Supplementary Note: Sequential residue changes in a nanobody directed at a DUF4189 domain-containing protein

The target is a DUF4189 domain-containing protein from Hydrogenophaga, and the sequence shown may be one domain of it. The binder is a nanobody of 121 residues. Structures and outcomes alike in this note are computed: predicted interfaces, not measured affinities, decide how each design is described.

Target sequence: MLINWKWVSALSVASALAACGGGGDTTARGAIAVNMSNGYGAIVVNYTSQPEANSDVVDKCADDSGAGCAVILEFSGNGTCGSAAWAAGNGVWGVGSAGSKEVADSRALSQCIAKGGVSCEIPGWLETQCN

Starting nanobody sequence: QVQLVESGGGLVQAGGSLRLSCAASGFTFNDANIRWYRQAPGKEREWVAAIRREEPIEYYADSVKGRFTISRDNAKNTVYLQMNSLKPEDTAVYYCNVRLRRSSDLREDYWGQGTQVTVSA

Co-folded model of the target and the binder:
Amino acid sequence: MLINWKWVSALSVASALAACGGGGDTTARGAIAVNMSNGYGAIVVNYTSQPEANSDVVDKCADDSGAGCAVILEFSGNGTCGSAAWAAGNGVWGVGSAGSKEVADSRALSQCIAKGGVSCEIPGWLETQCN
Amino acid sequence: QVQLVESGGGLVQAGGSLRLSCAASGFTFNDANIRWYRQAPGKEREWVAAIRREEPIEYYADSVKGRFTISRDNAKNTVYLQMNSLKPEDTAVYYCNVRLRRSSDLREDYWGQGTQVTVSA
Repeated sequence: MLINWKWVSALSVASALAACGGGGDTTARGAIAVNMSNGYGAIVVNYTSQPEANSDVVDKCADDSGAGCAVILEFSGNGTCGSAAWAAGNGVWGVGSAGSKEVADSRALSQCIAKGGVSCEIPGWLETQCN
Repeated sequence: QVQLVESGGGLVQAGGSLRLSCAASGFTFNDANIRWYRQAPGKEREWVAAIRREEPIEYYADSVKGRFTISRDNAKNTVYLQMNSLKPEDTAVYYCNVRLRRSSDLREDYWGQGTQVTVSA
């Protein structure tokens, strides 16, 4: 049941729900993948299948970073936004999802800080996106 | 130039098996995730499965999970879709796909010609 750091779950409740691929016929799906070694990441939105979103976001992440990308957030629902915050100082990622970019960003930053991240910020190259 | 050539389709009775192949050329195969899609008459093309470029991690649509197995042979630049326990609702043209980055903001899909799979009751 692991996402290629296998059993390493995303730190949010949304990640725990991510084990289920596919869903309602019209439910929009998104995902965020990151490389823990170099701080690159990618986000995808508006897929109709969670496994498809997961496979594509890892592919997109790997285009910039090479090997080592893994999904850290799955999010679903029309209008649901996903966000990731990065602490370059000590290599920590936080994630969050919500019905607005502002709340998703706030949740991602809070989780990054709660995990001990040093200088958490939303990377400019990983803009928050919504289904 | 990117080429994907599917083969192995055919007519099979329900409960039977087929193995599809996708021979790839014109890009660095080991750096690409390869995907299978299918399109039944009168329906939109739907995603079926994908196989990751590093470590063979496989992804499946719920409708095929447990019945289909995707695999890759990097020495032959080929991806396979083993389809077991076939049902009439699996009847479709099956397409192989790769999505390649062409610029920092552009990723493009490349498709094969497709191979017909027909599952009779």

Residues are numbered sequentially along each chain as shown, not by an antibody numbering scheme.

The site on the target is largely a helical stretch rich in acidic side chains, among them Glu52, Asp56, Asp59, Asp63 and Asp64, with Tyr47, Ala67 and Cys69 nearby. In the starting model the nanobody meets it with many arginines. Arg35 forms salt bridges with target Asp56 and Asp59, Arg99 with Asp56, Arg101 with Asp64, and Arg107 with Asp56, Asp59 and Asp63. In the framework, Tyr37 hydrogen-bonds to target Glu52, and Trp47 rests against Pro51 and Glu52. In CDR2, Arg52 lies against Val58, Glu54 against Ala67, and Tyr59 against Asn54 and Ser55. Each trial below is compared with the baseline, meaning the best design so far.

Trial 1. The changes are asparagine 33 to serine, in CDR1, and arginine 107 to tyrosine, in CDR3. The double variant is expected to be a much stronger binder than the starting design, and it becomes the baseline. Asn33 hydrogen-bonded to the backbone of target Ser55 and lay against Asp59; Ser33 instead hydrogen-bonds to Asp59. Arg107 gives up its three salt bridges and its contact with Lys60, while Tyr107 hydrogen-bonds to Asp63 and rests against it. The pose shifts, and binder Arg52 gains a salt bridge with Asp59. Perhaps the remaining arginines supply enough positive charge for this acidic surface, but the two changes were made together and their shares cannot be separated.

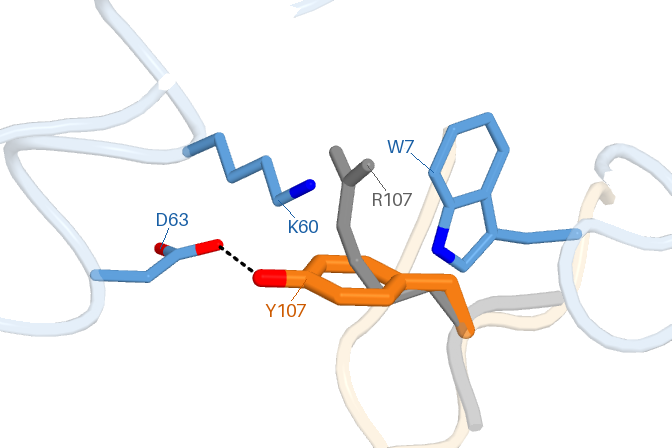
Close-up of arginine 107 to tyrosine, with the old side chain in gray, the new one in orange, and target residues Trp7, Lys60 and Asp63 in blue. Only one of the repeated predictions is pictured each time, with dashes for its possible hydrogen bonds; the text follows the consensus of the predictions, so the two can differ.

Trial 2. The changes are tyrosine 59 to serine, in CDR2, and aspartate 109 to asparagine, in CDR3. By the model, this pair is much less likely to bind, so the baseline stays as it was. There, Tyr59 lies against target Asn54 and Ser55, while Asp109 makes only slight contact with Trp7. The variant's predicted placement is too uncertain for new contacts to be read. Serine is much smaller than tyrosine and has no aromatic ring, which may cost contact at position 59, though the pair does not show which change matters more.

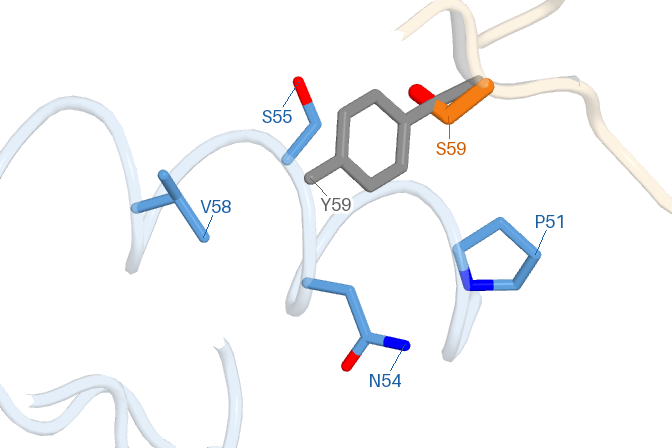
Close-up of tyrosine 59 to serine, with the variant laid onto the earlier design's pose and target residues Pro51, Asn54, Ser55 and Val58 drawn.

Trial 3. The change is arginine 99 to histidine, in CDR3. The predicted effect is strongly negative, and the baseline is kept. Arg99 forms a salt bridge with target Asp56; His99 loses it and sits against Trp7 instead, in a shifted pose. Histidine is shorter than arginine and often uncharged near neutral pH, so it is probably a poorer partner for the acidic Asp56.

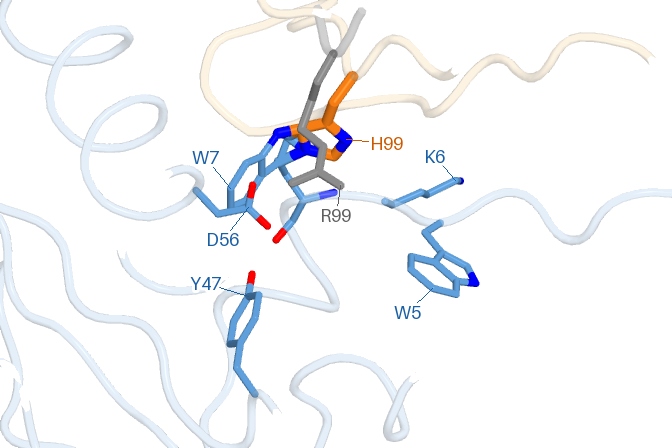
Close-up of arginine 99 to histidine, with target residues Trp5, Lys6, Trp7, Tyr47 and Asp56 drawn.

Trial 4. The changes are glutamate 54 to valine, in CDR2, and aspartate 109 to serine, in CDR3. Together they are expected to give a weaker binder, and neither is carried forward. Glu54 lies against target Ala67 in the baseline, and Asp109 only grazes Trp7; neither replacement holds a steady contact with the target. The pose shifts, and binder Arg53 gains a salt bridge with Asp63, which evidently does not make up the difference. From this pair alone, the loss cannot be assigned to either position.

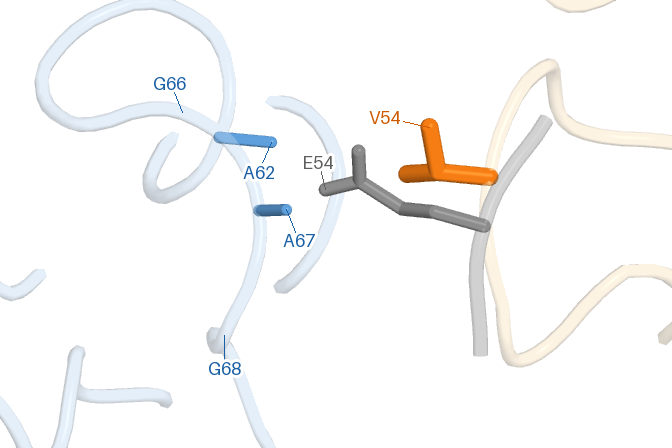
Close-up of glutamate 54 to valine, from the variant that also carries serine 109, with target residues Ala62, Gly66, Ala67 and Gly68 drawn.

Trial 5. The change is arginine 99 to methionine. The model rates this variant less likely to bind than the baseline, which therefore stands, although the drop is smaller than with histidine. The salt bridge to target Asp56 disappears. Met99 rests on Lys60 instead, and binder Tyr107 also comes to lie against that lysine. Methionine is long but uncharged, so the likely cost is the lost pairing with an acidic residue.

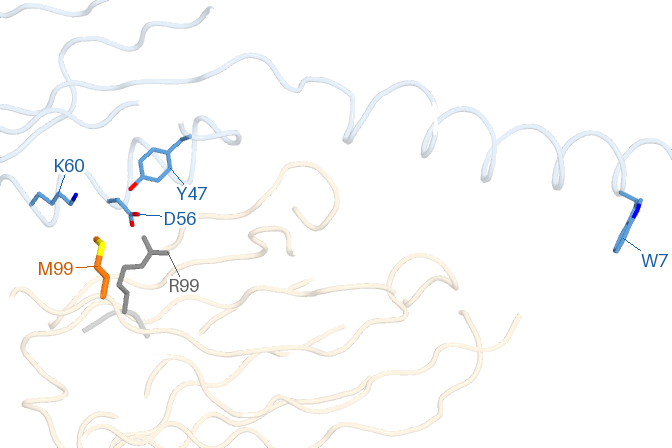
Close-up of arginine 99 to methionine, with target residues Trp7, Tyr47, Asp56 and Lys60 drawn.

Trial 6. The change is glutamate 54 to valine, this time alone. A weaker binder is predicted, and the baseline remains in place. Glu54's contact with target Ala67 gives way to a marginal one between Val54 and Ala62. The pose shifts, and Arg53 again gains a salt bridge with Asp63. Valine is smaller than glutamate and may simply reach too little of the target. This single change is enough to lower the prediction, so the earlier pair does not need serine 109 to account for its loss.

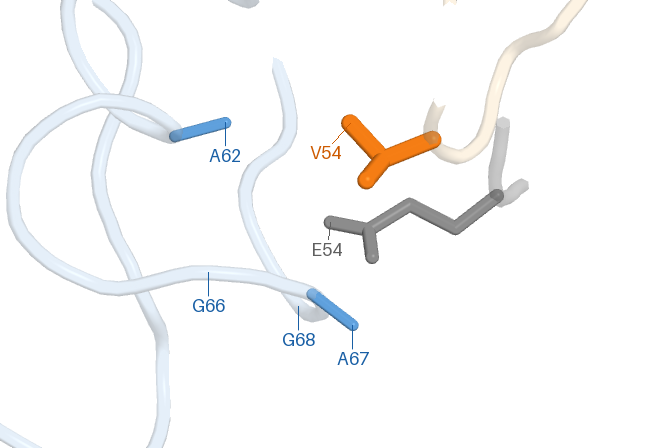
Close-up of glutamate 54 to valine as a single change, with target residues Ala62, Gly66, Ala67 and Gly68 drawn.

Trial 7. The change is serine 33 to leucine, in CDR1. It is expected to make a much weaker binder, and serine is retained. Ser33 hydrogen-bonds to target Asp59; Leu33 instead lies against Asp56 and Asp59. The pose shifts, and Tyr107 no longer rests against Asp63. Leucine's side chain is bulky and cannot hydrogen-bond, which probably suits it poorly to a place beside two acidic residues.

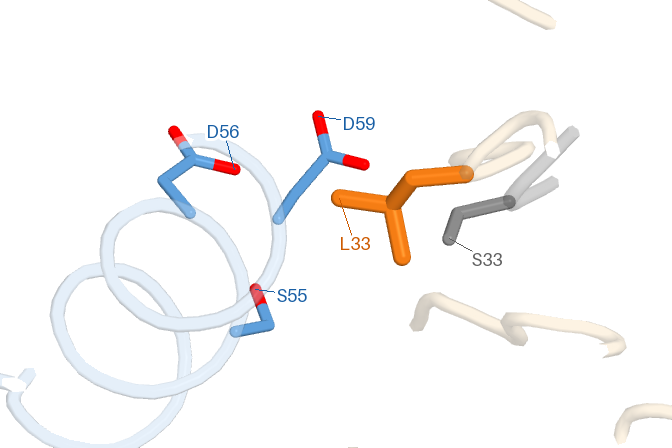
Close-up of serine 33 to leucine, with target residues Ser55, Asp56 and Asp59 drawn.

Trial 8. The changes are serine 33 to alanine and arginine 99 to lysine. This combination is much less likely to bind, by the model, and the baseline is unchanged. The hydrogen bond from Ser33 to target Asp59 is lost, with Ala33 only marginally near that residue. Lys99 likewise has only a faint contact with Asp56, where Arg99 had a salt bridge. Alanine has no hydroxyl to replace serine's, while lysine keeps the positive charge but not the contact. How much each change contributes is unresolved.

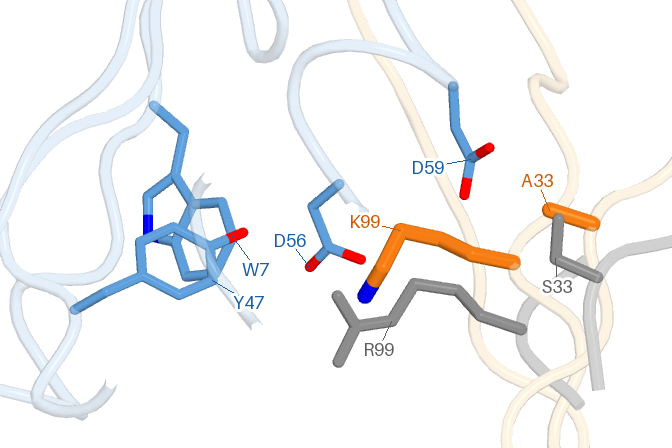
Close-up of serine 33 to alanine and arginine 99 to lysine, with target residues Trp7, Tyr47, Asp56 and Asp59 drawn.

Trial 9. The changes are serine 33 to glycine and aspartate 109 to leucine. The predicted effect is strongly negative, and neither change is kept. In the baseline, Ser33 hydrogen-bonds to target Asp59 and Asp109 makes slight contact with Trp7. The variant has no reliable placement, so its own contacts cannot be described. Glycine has no side chain with which to replace serine's hydrogen bond, a plausible part of the loss, but the effect of leucine 109 is not isolated.

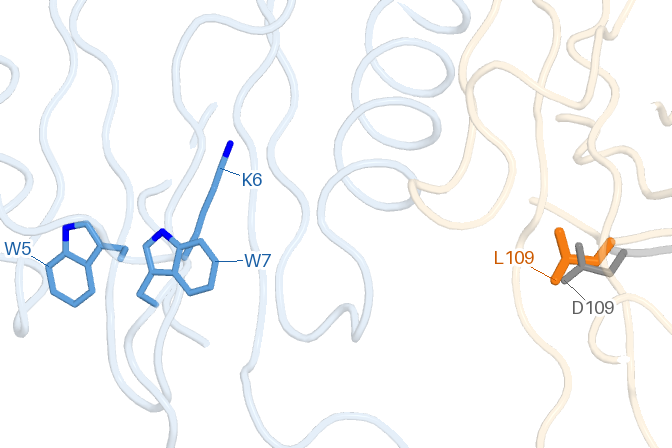
Close-up of aspartate 109 to leucine, with target residues Trp5, Lys6 and Trp7 drawn.

Trial 10. The change is arginine 52 to histidine, in CDR2. The variant is expected to be a stronger binder and becomes the new baseline. Arg52 rested against target Val58 and formed a salt bridge with Asp59. His52 gives up that salt bridge but hydrogen-bonds to both the side chain and the backbone of Ser55, and lies against Ser55, Val58 and Asp59. As the pose shifts, neighboring Arg53 gains salt bridges with Asp59 and Asp63. Histidine, smaller than arginine but still polar and aromatic, may fit better beside this mix of polar and nonpolar residues.

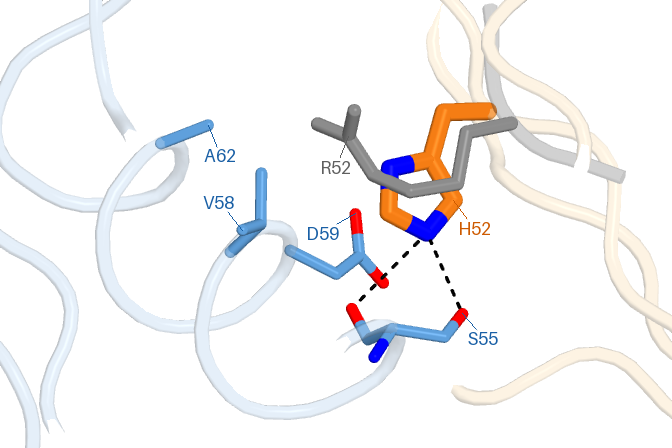
Close-up of arginine 52 to histidine, with target residues Ser55, Val58, Asp59 and Ala62 drawn.

Trial 11. The change is tyrosine 59 to aspartate. By the model, the result is less likely to bind, and tyrosine stays in the baseline. Tyr59 spans target Asn54 and Ser55; Asp59 of the binder hydrogen-bonds to Ser55 and rests against it, but no longer meets Asn54. The pose shifts, and His52 loses its hydrogen bond to the backbone of Ser55. Aspartate is small and lacks an aromatic ring, so its new hydrogen bond may not repay the lost surface.

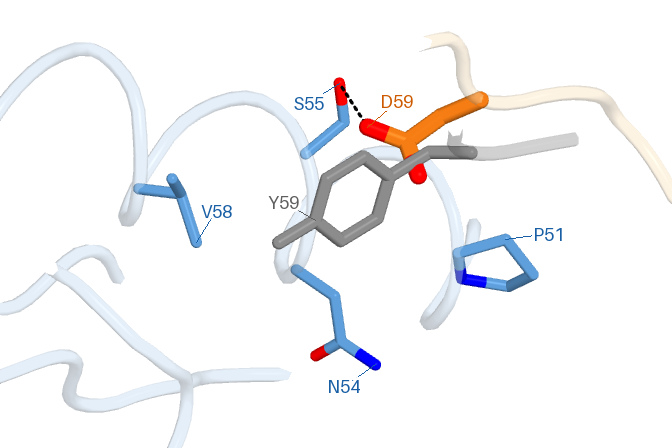
Close-up of tyrosine 59 to aspartate, with target residues Pro51, Asn54, Ser55 and Val58 drawn.

Trial 12. The changes are serine 33 to valine and arginine 101 to threonine, the latter in CDR3. Much weaker binding is predicted for the pair, and the baseline holds. Ser33 hydrogen-bonds to target Asp59, while Arg101 hydrogen-bonds to the backbone of Asp63, lies against that residue and forms a salt bridge with Asp64. No trustworthy pose emerges for the variant. Threonine is short and uncharged, so it cannot replace the salt bridge, but valine 33 may contribute to the loss as well.

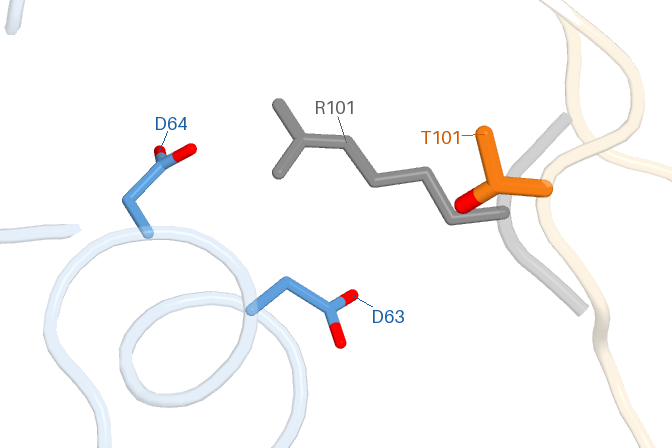
Close-up of arginine 101 to threonine, with the variant laid onto the earlier design's pose and target residues Asp63 and Asp64 drawn.

Trial 13. The changes are alanine 50 to leucine, in CDR2, and aspartate 109 to tryptophan. The pair is expected to be a much weaker binder, and it is not carried forward. Both original residues touch the target only lightly, Ala50 at Ser55 and Asp109 at Asn4 and Trp5. The variant's position is too uncertain to interpret. Both replacements are much larger, and crowding is one possible cause, but the baseline contacts alone do not explain so large a drop.

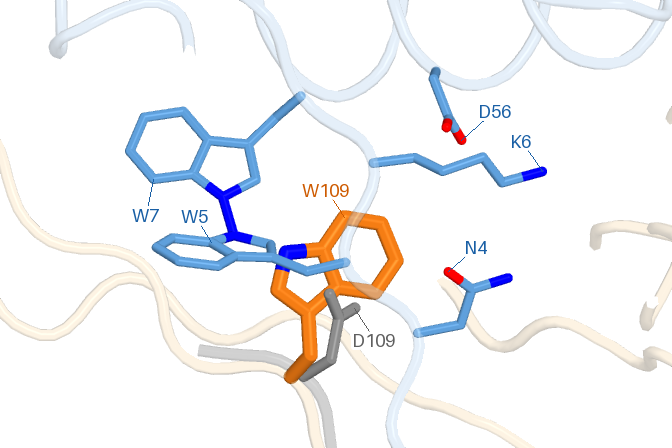
Close-up of aspartate 109 to tryptophan, with the variant laid onto the earlier design's pose and target residues Asn4, Trp5, Lys6, Trp7 and Asp56 drawn.

Trial 14. The change is aspartate 31 to asparagine, in CDR1. The model predicts binding about equal to the baseline's, and the change is not adopted. Neither side chain has a steady contact with the target, although the pose shifts. With no direct contact to gain or lose, a neutral result is unsurprising.

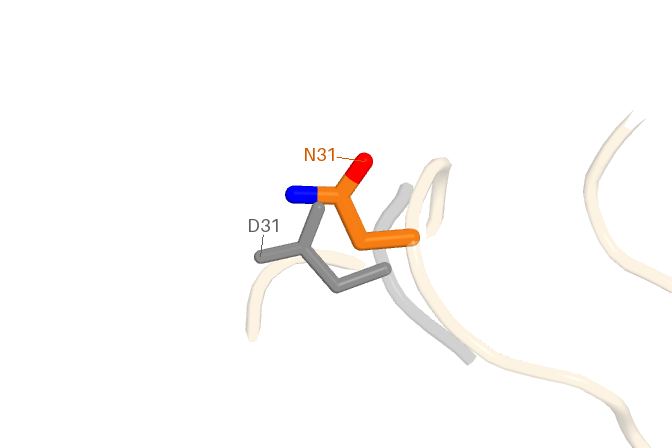
Close-up of aspartate 31 to asparagine, where no target residue is close enough to be drawn.

Trial 15. The changes are alanine 32 to serine, in CDR1, and glutamate 54 to phenylalanine, in CDR2. The predicted effect is positive, and both changes enter the baseline. Position 32 has no steady target contact before or after. Glu54 hydrogen-bonded to the backbone of target Ala67 and rested against it; Phe54 loses the hydrogen bond but spreads over Ala62, Gly66 and Ala67. A large aromatic side chain plausibly suits this small, mostly nonpolar patch better than valine did. Even so, the contribution of serine 32 is not isolated.

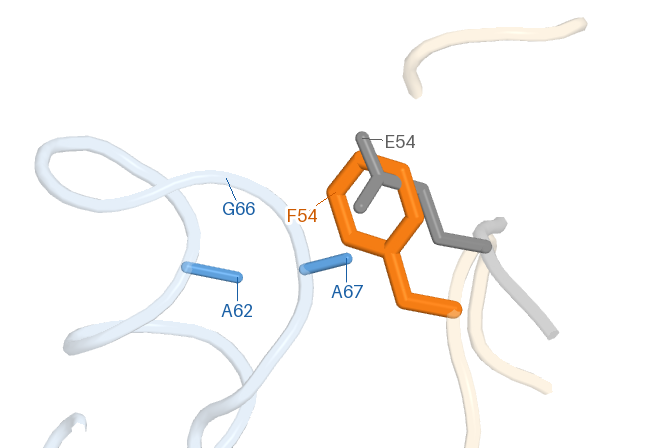
Close-up of glutamate 54 to phenylalanine, with target residues Ala62, Gly66 and Ala67 drawn.

The last baseline is the best design overall and is predicted to bind much more strongly than the start. It carries serine 32, serine 33, histidine 52, phenylalanine 54 and tyrosine 107.

Final nanobody sequence: QVQLVESGGGLVQAGGSLRLSCAASGFTFNDSSIRWYRQAPGKEREWVAAIHRFEPIEYYADSVKGRFTISRDNAKNTVYLQMNSLKPEDTAVYYCNVRLRRSSDLYEDYWGQGTQVTVSA

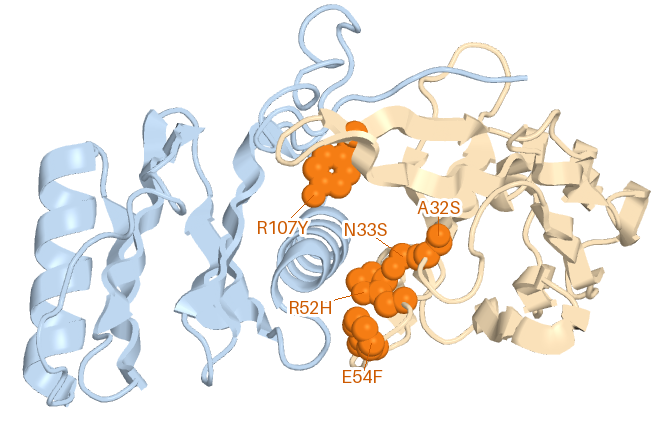
The whole final complex, with the target in pale blue, the binder in pale orange, and the side chains that differ from the start as orange spheres.

What this target wants from a binder, as far as the predictions go, is positive charge at selected points and close-fitting polar or aromatic side chains between them. Arginine is favored at position 99, facing target Asp56: histidine and methionine each lower the prediction alone, and lysine does no better in a pair. Arg101, facing Asp63 and Asp64, also appears worth keeping, though its only replacement came with another change. Arg35, Tyr37 and Trp47 hold contacts throughout but were never varied, so their importance is inferred.

Position 33 favors a small side chain that can hydrogen-bond to Asp59. Leucine is poor there by itself, and alanine, glycine and valine all appear in much weaker pairs. Position 52 favors histidine over arginine, so more positive charge is not always better. Position 59 favors tyrosine over aspartate, and probably over serine. At position 54, valine is unfavorable, while phenylalanine looks promising beside Ala62, Gly66 and Ala67, with the caveat that it arrived with serine 32. Tyrosine at 107 carries a similar caveat, having arrived with serine 33.

The predictions advise against removing the arginines that face acidic residues, and against trading serine 33 for a side chain that cannot hydrogen-bond. Changes at Asp109 call for caution: every variant carrying one is predicted to be weaker, but none tests that position alone.